The target was apoptosis-associated speck-like protein containing a CARD, from Clupeoidei.

Target sequence: MAVNSLDLLFRTLDDLESEDLKRFRTYLFDSEGNMEGFEPIPKGKLEDSDATDVASKMKEAYGGEGSVKMTLTILRKMNLNNLADKLERDAAESGKREGETVTHSTHAHV

Starting minibinder: SDANLTEAERRRVIRRLREKIRVIYYLIYSIISQGGLGSPEGRRLIRRLRIYLVRAQRRLRRLQ

Predicted structure:
């Protein structure tokens, strides 16, 4: 689990307004249109969640990289393209600095 | 708002806040253990987590 992915996740979710965070949570528990192979997070676990809770639950469910990819997907579905573009830029910058270690984590499987 | 919580809801929120505080402590510890203080990304994340921690602790004190 990379510190970089957690930083990206917390920063991005913390930028959501309350109403957008509510919509974001809906996408997390509704399986329609989400990424294949990623199980929805049960609605009960997301009830009354703030950005911190959502980020922690996503990390637990999807891991660091999975959480960033899922966040990007949901932001695009919500038409929050400025935030999605920012996340993509921030992720690309972080990947270059933290290095190309992403594939090393996969070989070990968590 | 916290003022409108039933007793059952209040106890549930307290339980969830205690769990959140516990998780935040473990995250901060884990990040520092991995050398996170040595990078701007890690320092930024720890600062953010400490803000979340204080916020959760304040809310918990109000509800107890």
């Amino acid at each position: 689990m990379a510190v970089n992915s957690l930083d990206l996740l917390f920063r991005t979710l913390d930028d959501l307004e309350s109403e957008d965070l509510k919509r974001f949570r809906t996408y997390l528990f509704d399986s329609e249109g989400n990424m294949e192979g990623f199980e929805p997070i049960p609605k009960g676990k997301l009830e009354d969640s703030d950005a911190t809770d959502v980020a922690s639950k996503m990390k637990e469910a999807y891991g660091g990289e999975g959480s960033v990819k899922m966040t990007l997907t949901i932001l695009r579905k919500m038409n929050l393209n400025n935030l999605a573009d920012k996340l993509e830029r921030d992720a690309a910058e972080s990947g270059k600095r933290e290095g190309e270690t992403v594939t090393h984590s996969t070989h070990a499987h968590v | 708002s916290d003022a409108n919580l039933t007793e059952a809801e209040r106890r549930r929120v307290i339980r969830r806040l205690r769990e959140k505080i516990r998780v935040i402590y473990y995250l901060i510890y884990s990040i520092i253990s991995q050398g996170g203080l040595g990078s701007p990304e890690g320092r930024r994340l720890i600062r953010r987590l400490r803000i979340y921690l204080v916020r959760a602790q304040r809310r918990l004190r109000r509800l107890q």

All structures and changes in binding described here were computed, and none was measured.

## Mutant 1: E41Q

E41Q left the modelled interaction essentially unchanged. It removed a negative charge from the binder's second helix, but neither version could be placed reliably on the target, so there were no contacts to compare. The starting design remained the parent sequence.

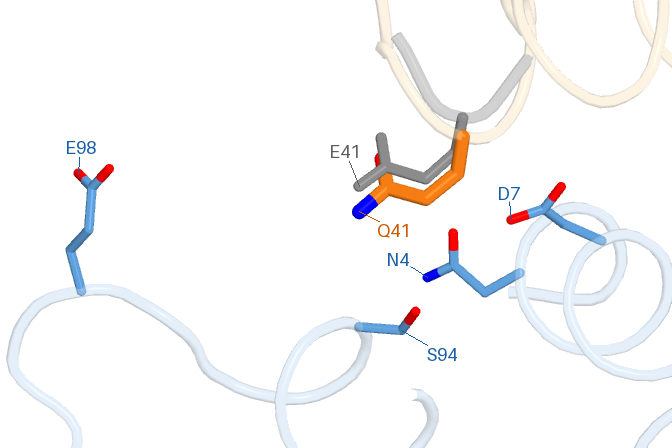
E41Q is shown with the old side chain in gray, the new one in orange, and target Asn4, Asp7, Ser94 and Glu98 in blue. Only one of the repeated predictions is pictured each time, with dashes for its possible hydrogen bonds; the text goes by what most predictions agree on, which may be fewer bonds.

## Mutant 2: K20M+L45I

K20M+L45I was expected to reduce affinity and was dropped. Methionine removed a positive charge from helix 1, while isoleucine put a branch next to the backbone in helix 2. Without a dependable binding mode, neither could be blamed.

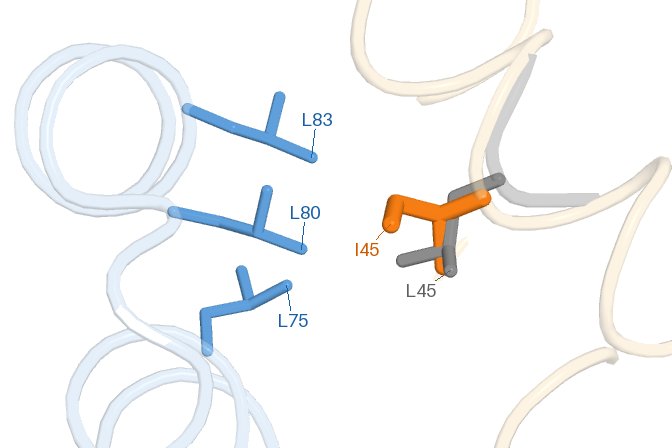
L45I is shown with target Leu75, Leu80 and Leu83, the old binder overlaid on the new pose.

## Mutant 3: R48E

With R48E, the modelled interaction got weaker. The binder's placement stayed uncertain, so no contact explained the cost of this charge reversal in helix 2. Arg48 was retained.

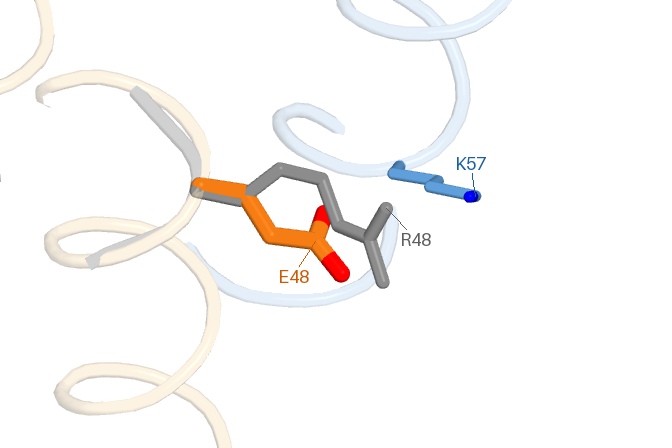
R48E is shown with target Lys57, the old binder overlaid on the new pose.

## Mutant 4: K20H+I31M

K20H+I31M lowered the predicted affinity and was set aside. In helix 1, lysine became a mostly neutral ring and isoleucine a more flexible chain. The complex was too uncertain to suggest a cause.

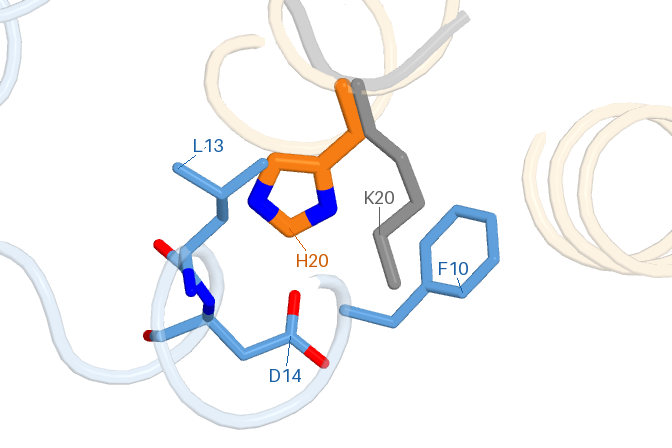
K20H is shown with target Phe10, Leu13 and Asp14, the old binder overlaid on the new pose.

## Mutant 5: K20D

K20D weakened the modelled interaction and was not kept. A short acid in place of a long basic side chain cost something by itself, hinting that position 20 preferred positive charge, though no partner could be identified.

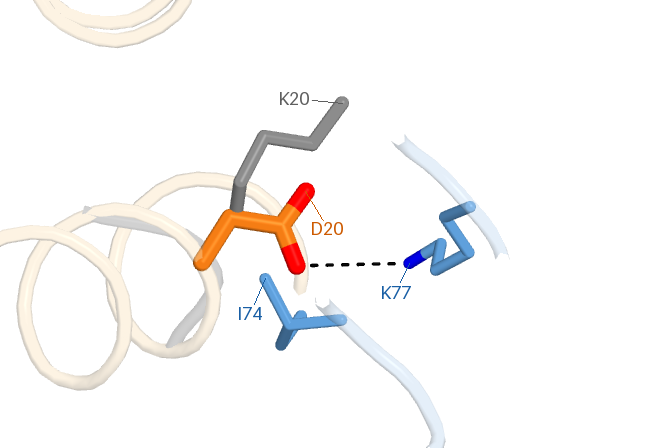
K20D is shown with target Ile74 and Lys77, the old binder overlaid on the new pose.

## Mutant 6: K20S+L49F

Affinity was expected to fall with K20S+L49F. The pair put a small polar residue in helix 1 and an aromatic ring in helix 2, with no trustworthy contacts to interpret. The parent sequence was still the starting design.

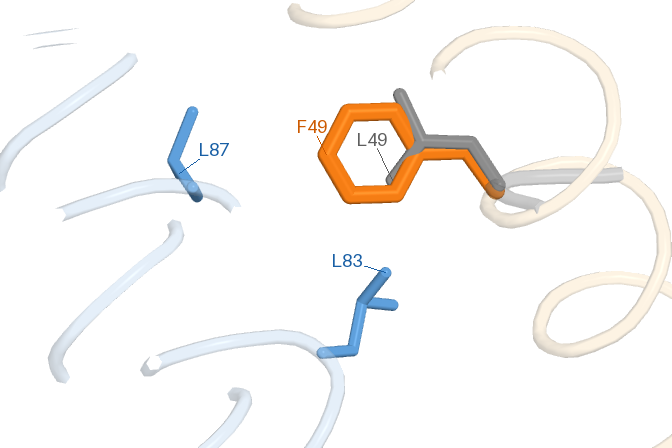
L49F is shown with target Leu83 and Leu87, the old binder overlaid on the new pose.

## Mutant 7: E41D+L49I

E41D+L49I strengthened the modelled interaction and became the parent sequence. The binder now had a defined position, with Ile49 of helix 2 against target Phe10, a natural hydrophobic pairing. Binder Asp41 made no consistent target contact. Both substitutions were conservative, and because they came together, neither could claim the gain.

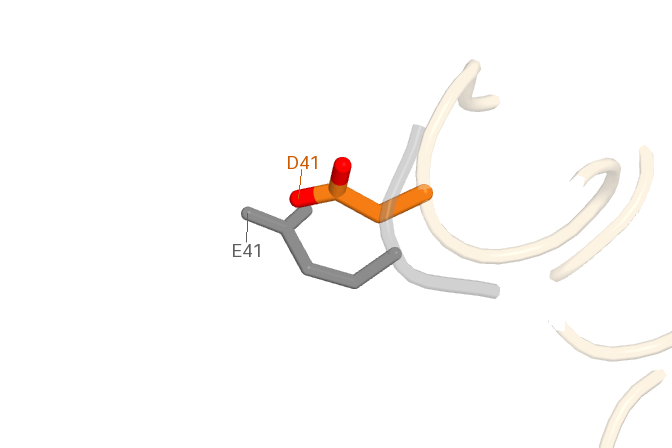
E41D is shown with the old binder overlaid on the new pose and no target residue near enough to draw.

## Mutant 8: L45R

L45R was expected to enhance affinity and was carried forward. Leu45, in helix 2, had rested against target Phe10 and Arg11. Arginine instead lay along target Asp7 and Arg11 and formed a salt bridge with Asp7. The binder shifted, bringing its Leu27 against that aspartate too. Arginine probably suited the spot because its long stem preserved packing while its tip reached an acid, outweighing the nearby positive charge of target Arg11.

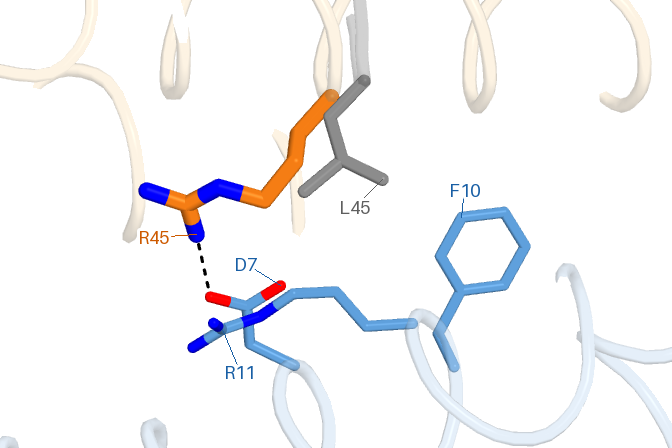
L45R is shown with target Asp7, Phe10 and Arg11.

## Mutant 9: I24Y

The modelled interaction got much weaker with I24Y, which was discarded. Ile24, in helix 1, had touched target Thr52; tyrosine kept that contact and added a hydrogen bond to target Asp50. The binder moved, and its Ser30 and Gln34 gained hydrogen bonds to target Asp7. However, binder Lys20 lost its salt bridge to Asp50, and Leu27 and Ile31 came away from Asp7. The larger ring may have forced a poorer fit that new hydrogen bonds could not repay.

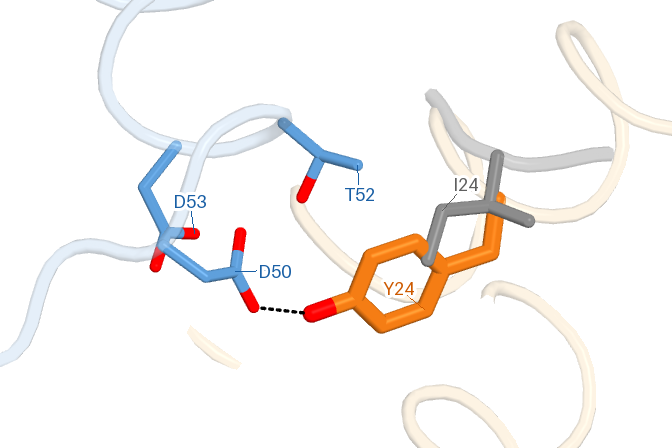
I24Y is shown with target Asp50, Thr52 and Asp53.

## Mutant 10: K20I+V23T

K20I+V23T was expected to reduce affinity sharply and was not kept. In helix 1, Lys20 had formed salt bridges with target Asp50 and Asp53, and Val23 had leaned on target Ser56. The mutant could no longer be positioned with confidence. Losing the charge beside two acids was a plausible cause, consistent with every earlier Lys20 replacement, but the more polar Thr23 may have contributed.

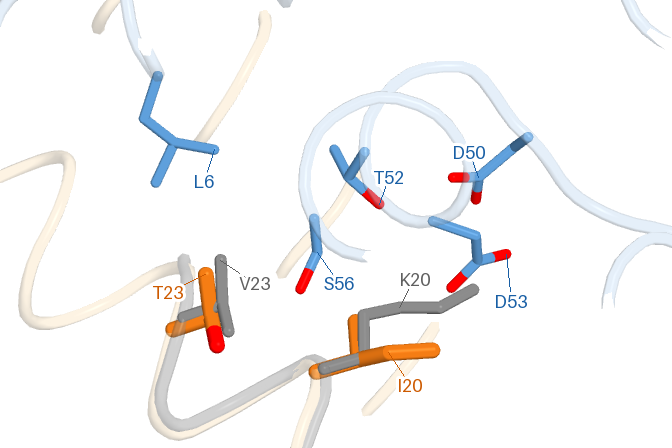
K20I+V23T is overlaid on the earlier design's pose, with target Leu6, Asp50, Thr52, Asp53 and Ser56.

## Mutant 11: R48H+Y52K

R48H+Y52K greatly weakened the modelled interaction and was rejected. In helix 2, Arg48 had made a salt bridge with target Asp14, which histidine only grazed. Tyr52 had hydrogen-bonded to the same aspartate and nestled among target Phe10, Asp14, Asp50, Ala51 and Thr52; lysine merely brushed Asp50 and Thr52. Binder Arg45 also switched its salt bridge from target Asp7 to Asp14. The lost charge pair, the lost aromatic packing or both could have been responsible.

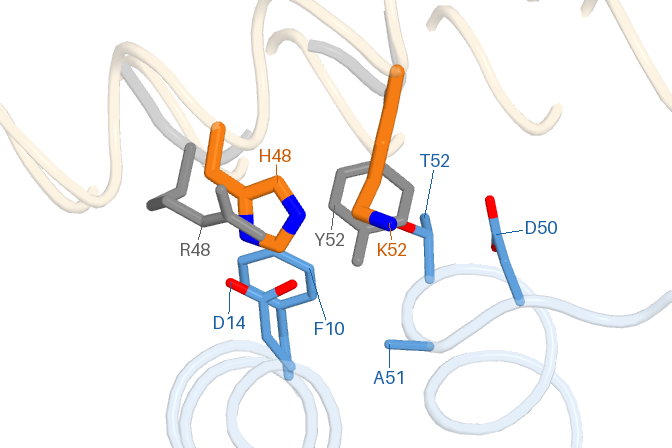
R48H+Y52K is shown with target Phe10, Asp14, Asp50, Ala51 and Thr52.

## Mutant 12: E19K

Predicted affinity held about level with E19K, and the parent sequence stayed as it was. Glu19, in helix 1, had no regular target partner, whereas lysine formed a salt bridge with target Glu60. A charge pair at the interface's edge may have gained little over contact with water.

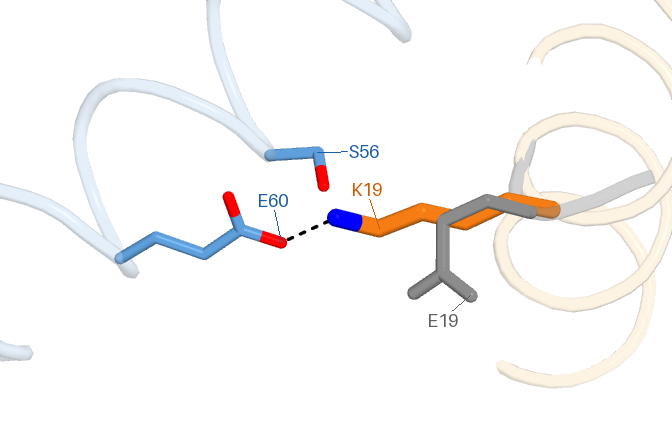
E19K is shown with target Ser56 and Glu60.

## Mutant 13: I49Y

I49Y was expected to reduce affinity and was dropped. Isoleucine had met target Phe10, but tyrosine lay against target Asp14, and the binder repositioned. Its Arg16 and Glu19 gained salt bridges to target Glu60 and Lys59, respectively, while its Lys20, Ile24 and Leu27 lost their respective contacts with target Asp50, Thr52 and Leu6. The ring seemed too bulky for the space beside Phe10.

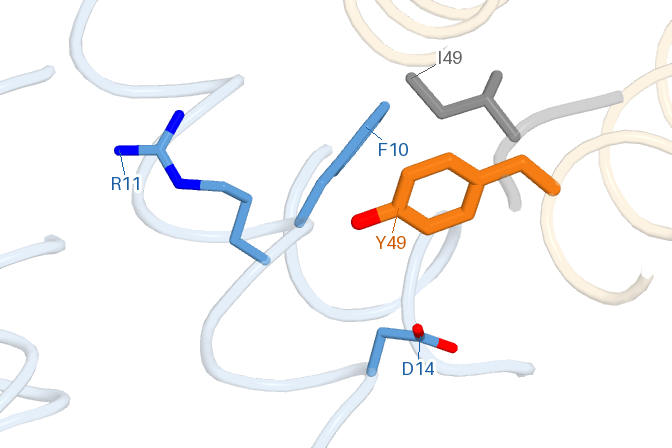
I49Y is shown with target Phe10, Arg11 and Asp14.

## Mutant 14: I24L

I24L made the modelled interaction weaker, so Ile24 stayed. Both side chains touched target Thr52, but in the mutant, binder Leu27 lost contact with target Leu6. Together with I24Y, this suggested that isoleucine's particular shape helped seat helix 1.

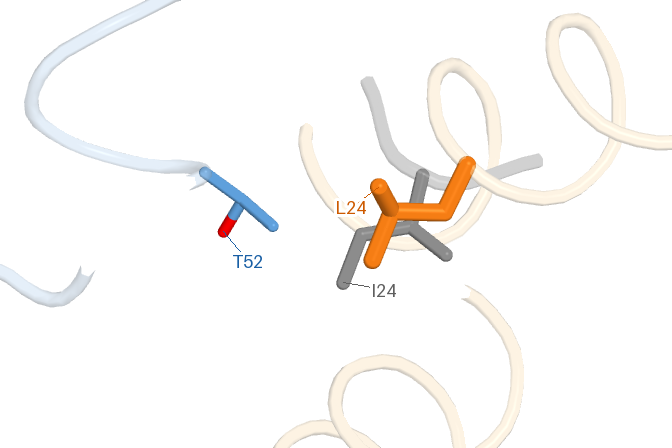
I24L is shown with target Thr52.

## Mutant 15: Y26A+L27Q

A large loss of affinity was predicted for Y26A+L27Q, which was set aside. In helix 1, Tyr26 had contacted target Val3, and Leu27 had covered target Leu6, Asp7 and Phe10. With one truncated and the other made polar, the binder had no reliable placement. This largely hydrophobic patch probably needed nonpolar cover, although the two effects could not be separated.

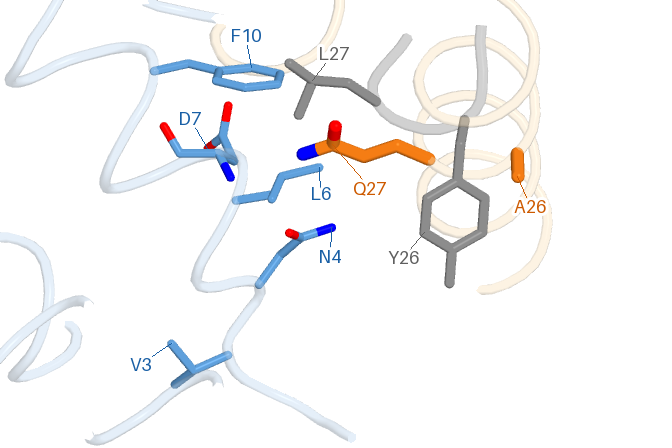
Y26A+L27Q is shown with target Val3, Asn4, Leu6, Asp7 and Phe10.

## Mutant 16: I49L

I49L was expected to enhance affinity and was kept, restoring the starting residue. Leucine met target Phe10 as isoleucine had, but neighboring contacts changed. Binder Ser30 and Gln34 gained hydrogen bonds to target Asp7 and Arg11, respectively, and binder Arg45 reached Phe10 while giving up its salt bridge to Asp7. Binder Ile24 and Ile31 lost their packing against target Thr52 and Asp7. Leucine's shape and greater preference for helices may have helped, though the contacts alone did not settle the cause.

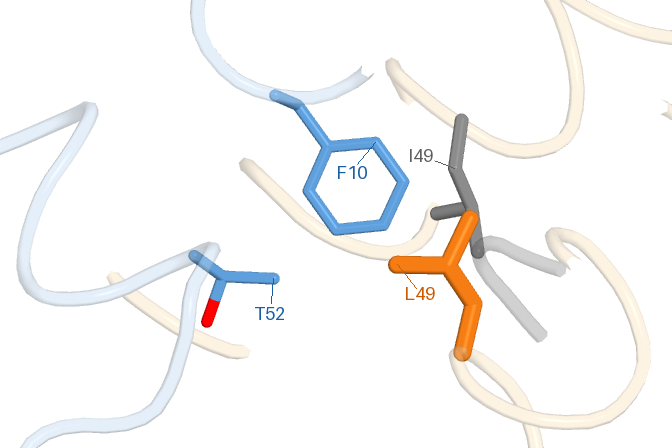
I49L is shown with target Phe10 and Thr52.

## What the predictions favored

The best design was mutant 16, which differed from the start only by E41D+L45R yet had a far stronger modelled interaction and a confidently predicted interface.

Final sequence: SDANLTEAERRRVIRRLREKIRVIYYLIYSIISQGGLGSPDGRRRIRRLRIYLVRAQRRLRRLQ

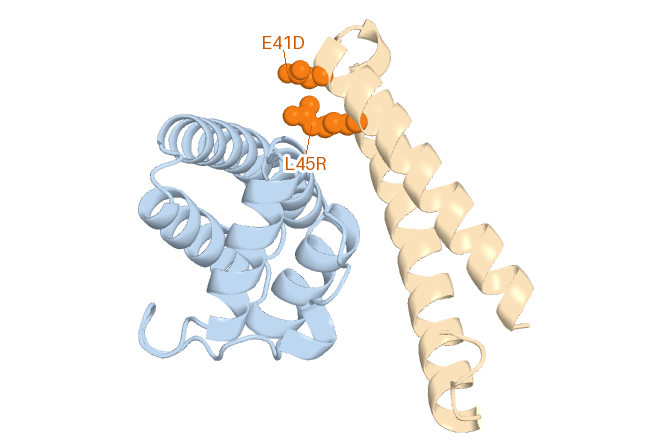
The final complex is shown with the target in pale blue, the binder in pale orange, and the E41D+L45R side chains as orange spheres.

The predictions favored a hydrophobic center flanked by positive charges. Binder Tyr26 and Leu27 covered target Leu6, Leu27 and Leu49 met target Phe10, and Tyr52 lay against target Asp50 and Thr52. Around them, long basic side chains reached the target's acids: binder Lys20 paired with Asp50 and Asp53, Arg48 with Asp14, and Arg45 with Asp14 and Asp15. Polar Ser30 and Gln34 both hydrogen-bonded to target Asp7, and Gln34 also to Arg11. Binder Arg16 and Arg45 remained near like charges, target Lys57 and Lys86, and the contribution of Asp41 was never isolated.

In the designs with a defined interface, the predictions preferred isoleucine at binder position 24 and leucine at 49. They argued against aromatic rings at either site, replacing Lys20 or Arg48, and paired substitutions that stripped the large packing side chains from positions 26, 27 and 52. An added salt bridge or hydrogen bond was not enough to raise predicted affinity, especially when established contacts were displaced.